Biochemist: The target is a RelE/ParE family type II toxin-antitoxin toxin from Nocardia: MRDTTAAKLVQFVGRPLDELRDFPAEAKDEAGHHIYLAQLGDTPPGSKAMPDIGRGVREIRIAENDGWFRVLYIAELKGRVWVLHCFQKKSNQIPKTAKDMGIKRYKLAVDEAKEL

The starting nanobody, numbered sequentially, is: QVQLVESGGGLVQAGGSLRLSCAVSGRISSSKAMGWFRQAPGKEREFVATISWSRGTTLYADSVKGRFTISRDTAKNMVFLQMNSLKIEDTALYYCAVSDVFALLSTNALDEVDYWGQGTQVTVSS

Folding the sequences together gives this model.
Amino acid sequence: MRDTTAAKLVQFVGRPLDELRDFPAEAKDEAGHHIYLAQLGDTPPGSKAMPDIGRGVREIRIAENDGWFRVLYIAELKGRVWVLHCFQKKSNQIPKTAKDMGIKRYKLAVDEAKEL
Amino acid sequence: QVQLVESGGGLVQAGGSLRLSCAVSGRISSSKAMGWFRQAPGKEREFVATISWSRGTTLYADSVKGRFTISRDTAKNMVFLQMNSLKIEDTALYYCAVSDVFALLSTNALDEVDYWGQGTQVTVSS
Repeated sequence: MRDTTAAKLVQFVGRPLDELRDFPAEAKDEAGHHIYLAQLGDTPPGSKAMPDIGRGVREIRIAENDGWFRVLYIAELKGRVWVLHCFQKKSNQIPKTAKDMGIKRYKLAVDEAKEL
Repeated sequence: QVQLVESGGGLVQAGGSLRLSCAVSGRISSSKAMGWFRQAPGKEREFVATISWSRGTTLYADSVKGRFTISRDTAKNMVFLQMNSLKIEDTALYYCAVSDVFALLSTNALDEVDYWGQGTQVTVSS
């Protein structure tokens, strides 16, 4: 049981906190739960590795209400969870714009982590 | 508009226990979390524990893990902090807070709190 393990701090790179706040309430609650699991060092159920975006990047996957919601994050970097991008997808494939944003913010997160 | 009122603080000897309560006036949506922060004299306000409103998911600071337990009662609109095995270092003004889920254990936590309570003093003596 990992109930006594301290959670990692989460850092939002750029604007993903604002993006997460724009999710419908049920999707936001589900995203929060998965981020909590990542903060405890667990792999959120149903998440997908996204090596094309960066080392250690994963995608939290949420189906709620009228859509599919995604959270891109780094699971292991300098003892923190780094949230890169939160978005709703309209098709099977990750949109190029969301993938590009993830890559951009991955690079920012790596740079910021050098200061830790 | 949400208002938070803490209670249960006081003077206690090291090794003792206290239970803090926070009564919430107003609606708390399913996407919110509540938590406890504390501020010792001369120090910055720091995270203690958080609980998500809908799921009851908890996270704790390293310094209190195993000693403190956060809980909530959604029917009564209350959140609690059971503090056991208190140490002199736990002396602080304890604040209840509400924010979006997971904002409370983040690098931006202090800036992202929606509402703070006024605080309740906990003093641990040797």

Structural biologist: Every structure and binding effect here is computed, not measured.

Biochemist: In the binder's CDR2, R55 salt-bridges target D29 and E30 and touches H33; in CDR3, F102 rests on target G32. Would R55N with F102S make a poorer predicted binder?

Structural biologist: Yes, far poorer, with no reliable pose. A charge and an aromatic ring disappear together, so I can't apportion blame.

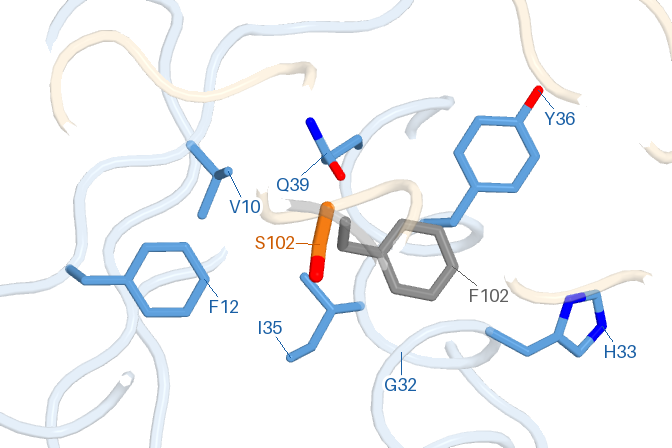
F102S near target G32 and Y36, with the old side chain gray, the new orange and target residues blue. Dashes in these pictures mark polar contacts in a single prediction; the discussion ignores those that don't recur across predictions.

Biochemist: CDR3's L105 touches target A7 and L9, and its backbone hydrogen-bonds to V10 and Q39. How would L105F change predicted engagement?

Structural biologist: It strengthens it, so this mutant becomes the baseline. Phenylalanine keeps those contacts and adds target K8, probably covering that loop more fully.

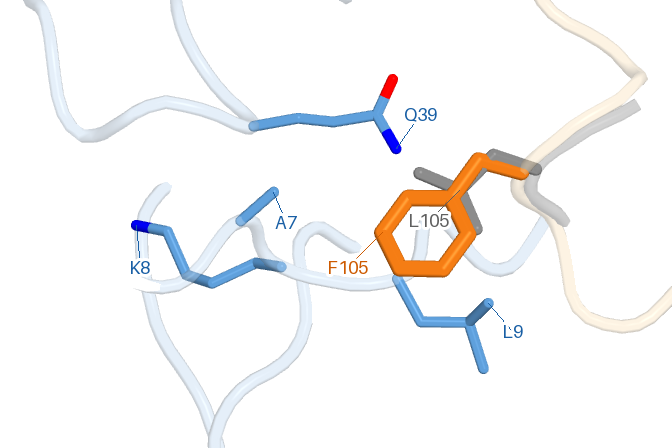
L105F beside target A7, K8, L9 and Q39.

Biochemist: CDR2's T57 lies against target Y36. Up, down or flat for T57S?

Structural biologist: Predicted binding goes up, and the swap joins the baseline. Serine still touches Y36, while binder T58 regains a backbone hydrogen bond to it that L105F had cost. Dropping a methyl may let the loop settle.

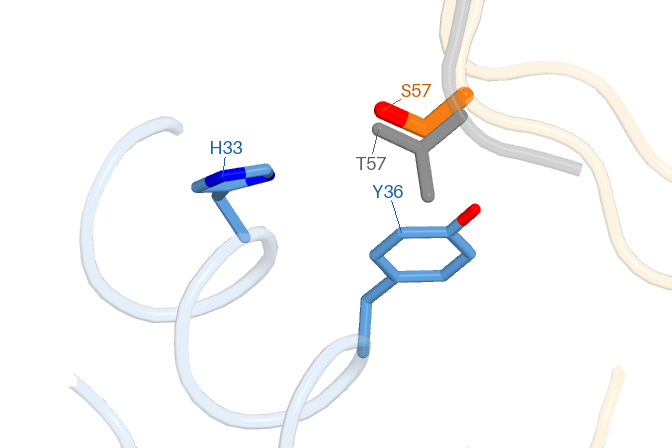
T57S beside target H33 and Y36.

Biochemist: In CDR3, V101 touches target G32, while T107 contacts L9, Q11 and R80 and pairs backbones with V10. V101R plus T107W: gain, loss or wash?

Structural biologist: A large predicted loss, without a dependable pose. Both side chains grow considerably, and either might crowd the interface.

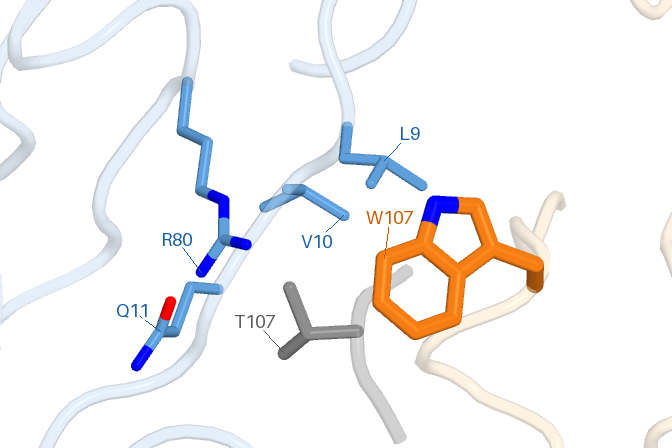
T107W overlaid on the baseline pose, near target L9, V10, Q11 and R80.

Biochemist: Binder R55 now salt-bridges target D29 and touches H33. Would R55V tighten or loosen the modelled grip?

Structural biologist: Loosen it drastically; no convincing pose emerges. Valine has neither the reach nor the charge for that acidic helix surface, which probably explains it.

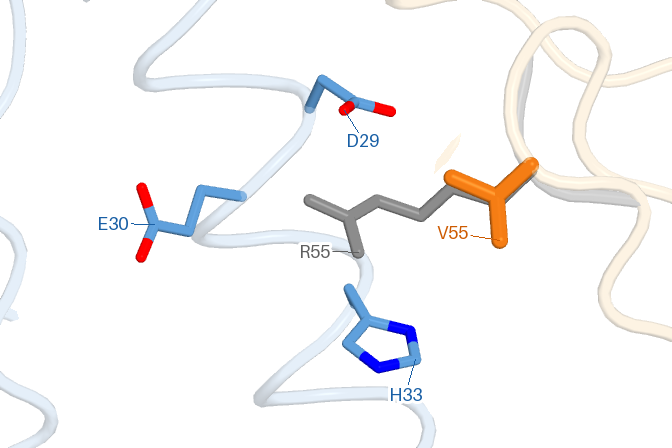
R55V overlaid on the baseline pose, near target D29, E30 and H33.

Biochemist: Binder F102 now nestles among target F12, L17, L20, R21, K28 and G32. Suppose it were F102W. A poorer binder?

Structural biologist: Yes, in the prediction. Tryptophan retains the others but loses R21 and G32, suggesting that the larger ring fits this hollow less well.

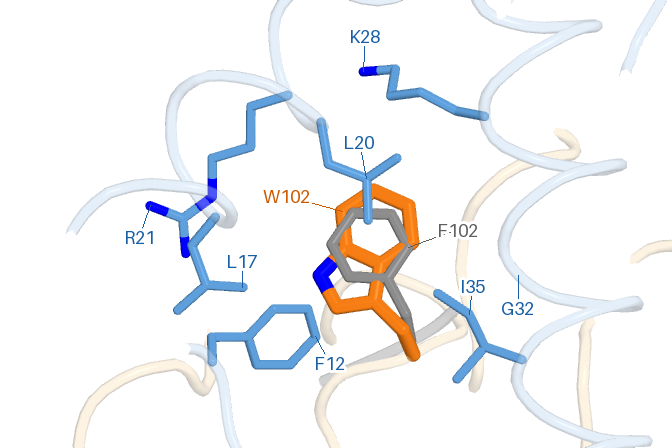
F102W among target F12, L17, L20 and K28.

Biochemist: Binder T58's backbone bonds to target Y36, and CDR3's S99 grazes target R21. What would T58S with S99G do to engagement?

Structural biologist: Weaken it sharply, the model says. S58 only brushes the target, G99 makes no lasting contact, and the binder shifts, breaking R55's bridge to target D29. Altered loop flexibility is plausible, but neither swap is isolated.

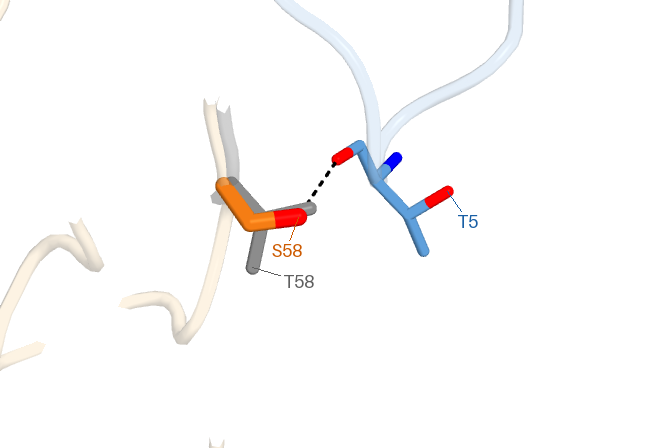
T58S near target T5, with the old binder overlaid on the mutant's pose.

Biochemist: CDR3's D100 salt-bridges target R21 and K28. Does D100Y send binding up, down or nowhere?

Structural biologist: Down, as predicted. Tyrosine leans on target K28 and D29, the pose moves, and binder R55 loses its bridge too. Packing apparently cannot replace the charge pairing.

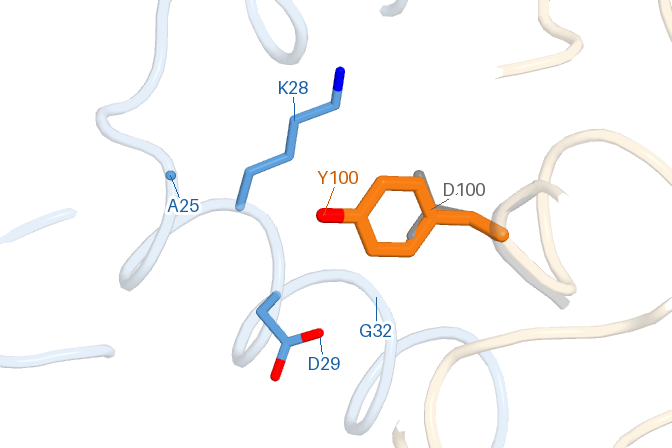
D100Y near target K28 and D29, with the old binder overlaid on the mutant's pose.

Biochemist: CDR1's S31 touches target K28. Quick check on S31T: gain, loss or wash?

Structural biologist: A predicted wash, so the baseline stands. Threonine also reaches target A25. Binder R55 gains a bridge to target E30 while D100 loses its bridge to K28, perhaps cancelling out.

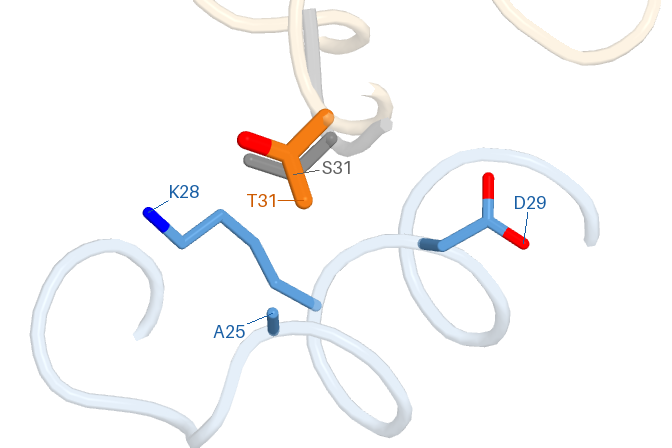
S31T beside target A25, K28 and D29.

Biochemist: CDR3's E112 touches target L17 and salt-bridges R21. Would E112R tighten or loosen the hold?

Structural biologist: Likely neither, by the prediction, and we keep glutamate. Arginine gives up the bridge but lies against target F12 and L17. That packing may compensate, so this charge looks dispensable.

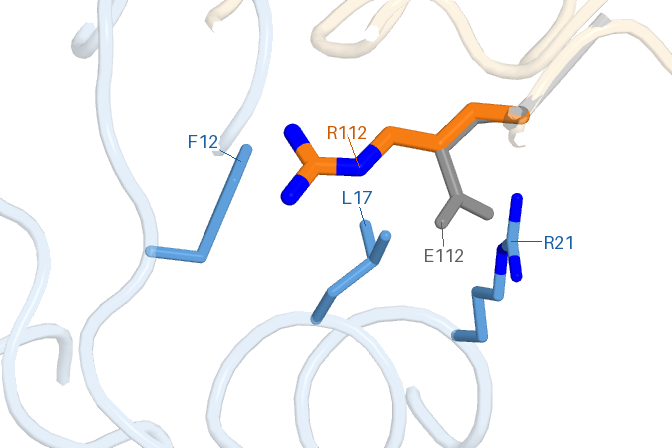
E112R beside target F12, L17 and R21.

Biochemist: Suppose D100L replaced the binder aspartate that bridges target R21 and K28. Would binding be poorer?

Structural biologist: Yes, much poorer in the model, which finds no trustworthy pose. Leucine presumably leaves those basic side chains without their partner.

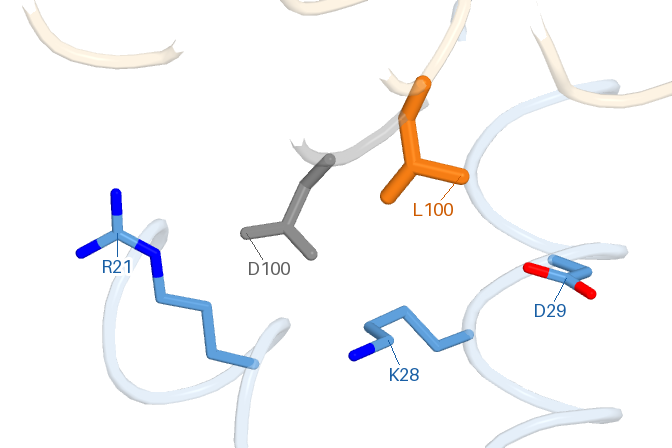
D100L near target R21, K28 and D29.

Biochemist: How would D100A, at that same bridging position, change engagement?

Structural biologist: Predicted engagement weakens greatly. Alanine holds no stable contact, and the binder slides, taking R55 off target D29 and onto L40. Since a small residue also suffers, bulk alone is an unlikely explanation.

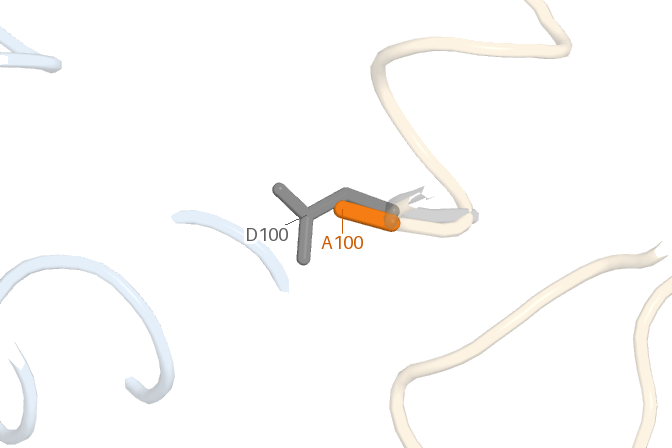
D100A with the old binder overlaid on the mutant's pose and no target residue close enough to draw.

Biochemist: Binder S106 touches target V10, and T107 lies along L9 to Q11 and R80. S106D with T107I: up, down or flat?

Structural biologist: Far down in the prediction, with no credible pose. A charge beside target V10 could be costly, as could isoleucine's extra size; the pair can't tell us which.

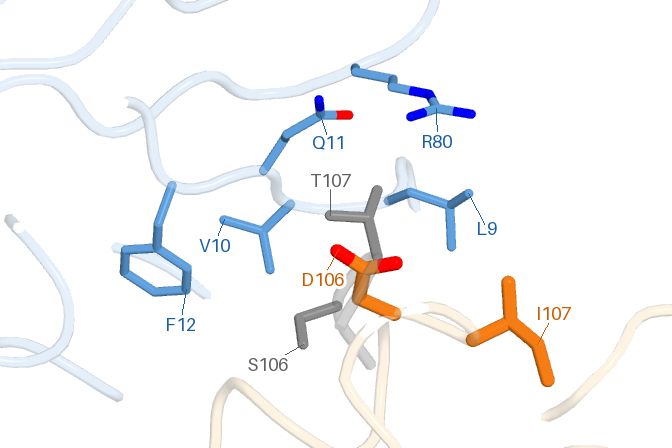
S106D and T107I near target L9, V10, Q11 and R80.

Biochemist: Binder F105 covers target A7 to L9, and both it and T107 pair backbones with V10. F105P plus T107S: gain, loss or wash?

Structural biologist: A heavy predicted loss, and the pose is uncertain. Proline lacks a backbone NH and could disrupt the pairing, though serine's missing methyl may also matter.

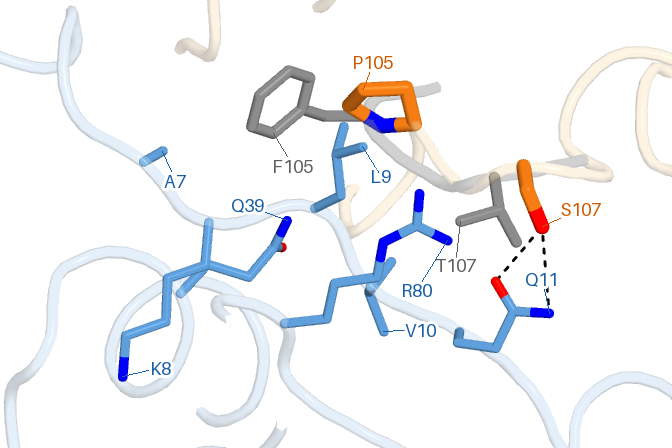
F105P and T107S near target A7, L9, V10 and Q11.

Biochemist: Binder S31 touches target K28, and S57 touches Y36. Would S31K with S57Q tighten or loosen the grip?

Structural biologist: The computed grip loosens greatly. K31 meets target A25 and D29, and Q57 keeps Y36 and hydrogen-bonds to H33, but binder S54 loses its bond to D29. These contacts don't explain so large a drop.

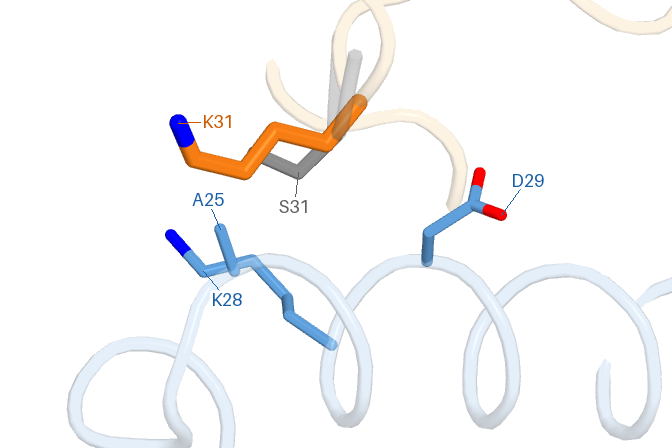
S31K beside target A25, K28 and D29.

Biochemist: Binder T107 contacts target L9 to Q11 and R80, while E112 touches L17 and bridges R21. Would T107V with E112I make a poorer binder?

Structural biologist: No, a better one by prediction, and both enter the baseline. Valine keeps threonine's contacts. Isoleucine packs against target F12 and L17, its backbone bonding to R21, and binder R55 regains target E30. Nonpolar side chains plausibly suit these patches, but neither swap earns the credit alone.

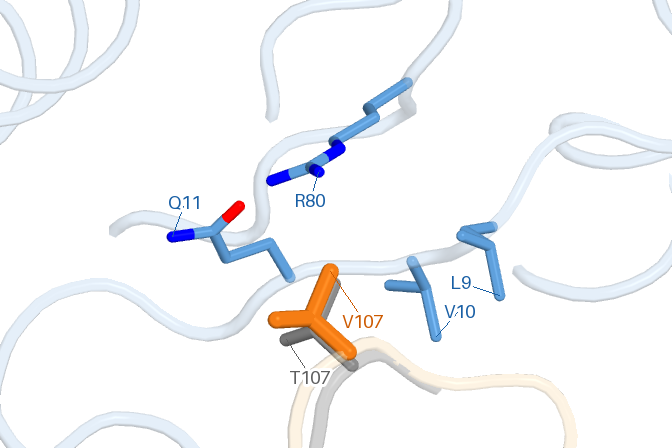
T107V beside target L9, V10, Q11 and R80.

Biochemist: Binder D100 now packs against target R21 while bridging it and K28. How would D100N change engagement?

Structural biologist: It weakens markedly in the model. Asparagine only skims K28. It has nearly aspartate's shape, so the missing negative charge is the likely cause, as with the other swaps here.

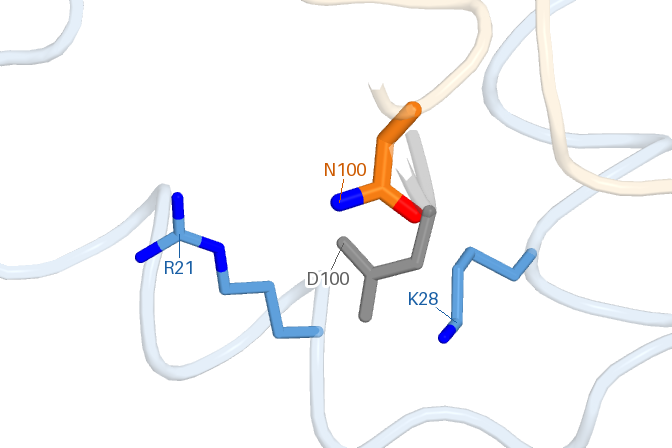
D100N near target R21 and K28.

Biochemist: Binder R55 bridges target D29 and E30 and touches H33. Up, down or flat for R55S?

Structural biologist: Predicted binding is steeply down. Serine hydrogen-bonds to target Y36 in a displaced pose, and binder D100 loses its bridge to target R21. Arginine's charge pairing seems to help orient the whole nanobody.

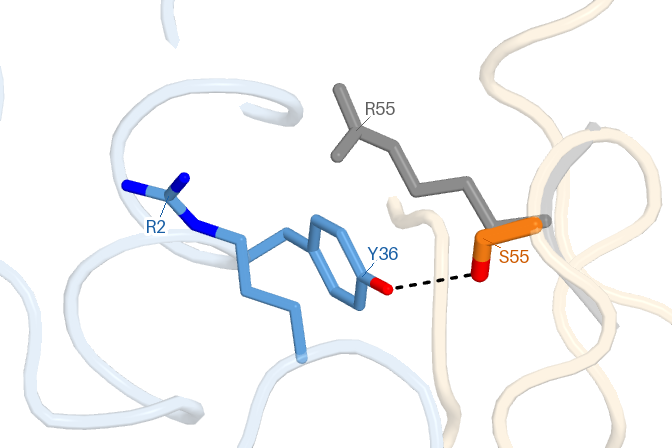
R55S near target R2 and Y36, with the old binder overlaid on the mutant's pose.

Biochemist: Which design comes out best?

Structural biologist: The one carrying T57S, L105F, T107V and E112I, predicted to bind far better than the start, with a confidently modelled interface: QVQLVESGGGLVQAGGSLRLSCAVSGRISSSKAMGWFRQAPGKEREFVATISWSRGSTLYADSVKGRFTISRDTAKNMVFLQMNSLKIEDTALYYCAVSDVFALFSVNALDIVDYWGQGTQVTVSS

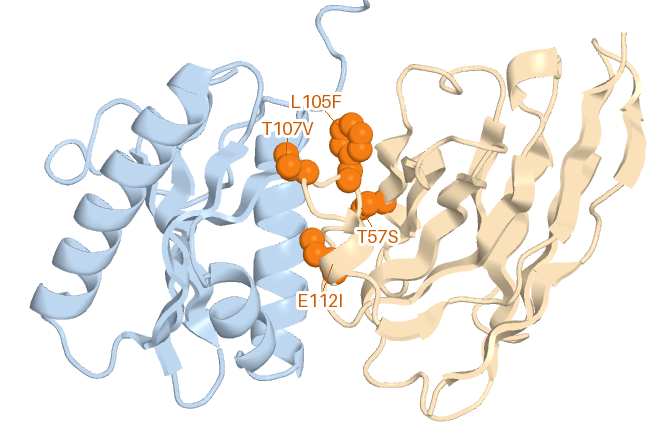
The final complex, with the target pale blue, the binder pale orange and changed side chains as orange spheres.

Biochemist: So what does this target want?

Structural biologist: The predictions favor complementary charges on its helices: binder R55 facing target D29 and E30, and binder D100 facing target R21 and K28. They also favor CDR3 pairing backbones with target V10, with phenylalanine at binder 105 covering target A7 to L9. Serine beats threonine at binder 57, against target Y36, and phenylalanine beats tryptophan at 102. Valine at 107 and isoleucine at 112, the latter on target F12 and L17, are favored as a pair.

Above all, the models argue against neutralizing binder 55 or 100. On weaker evidence from paired swaps, avoid proline at 105, aspartate at 106 and bulky residues at 101 or 107.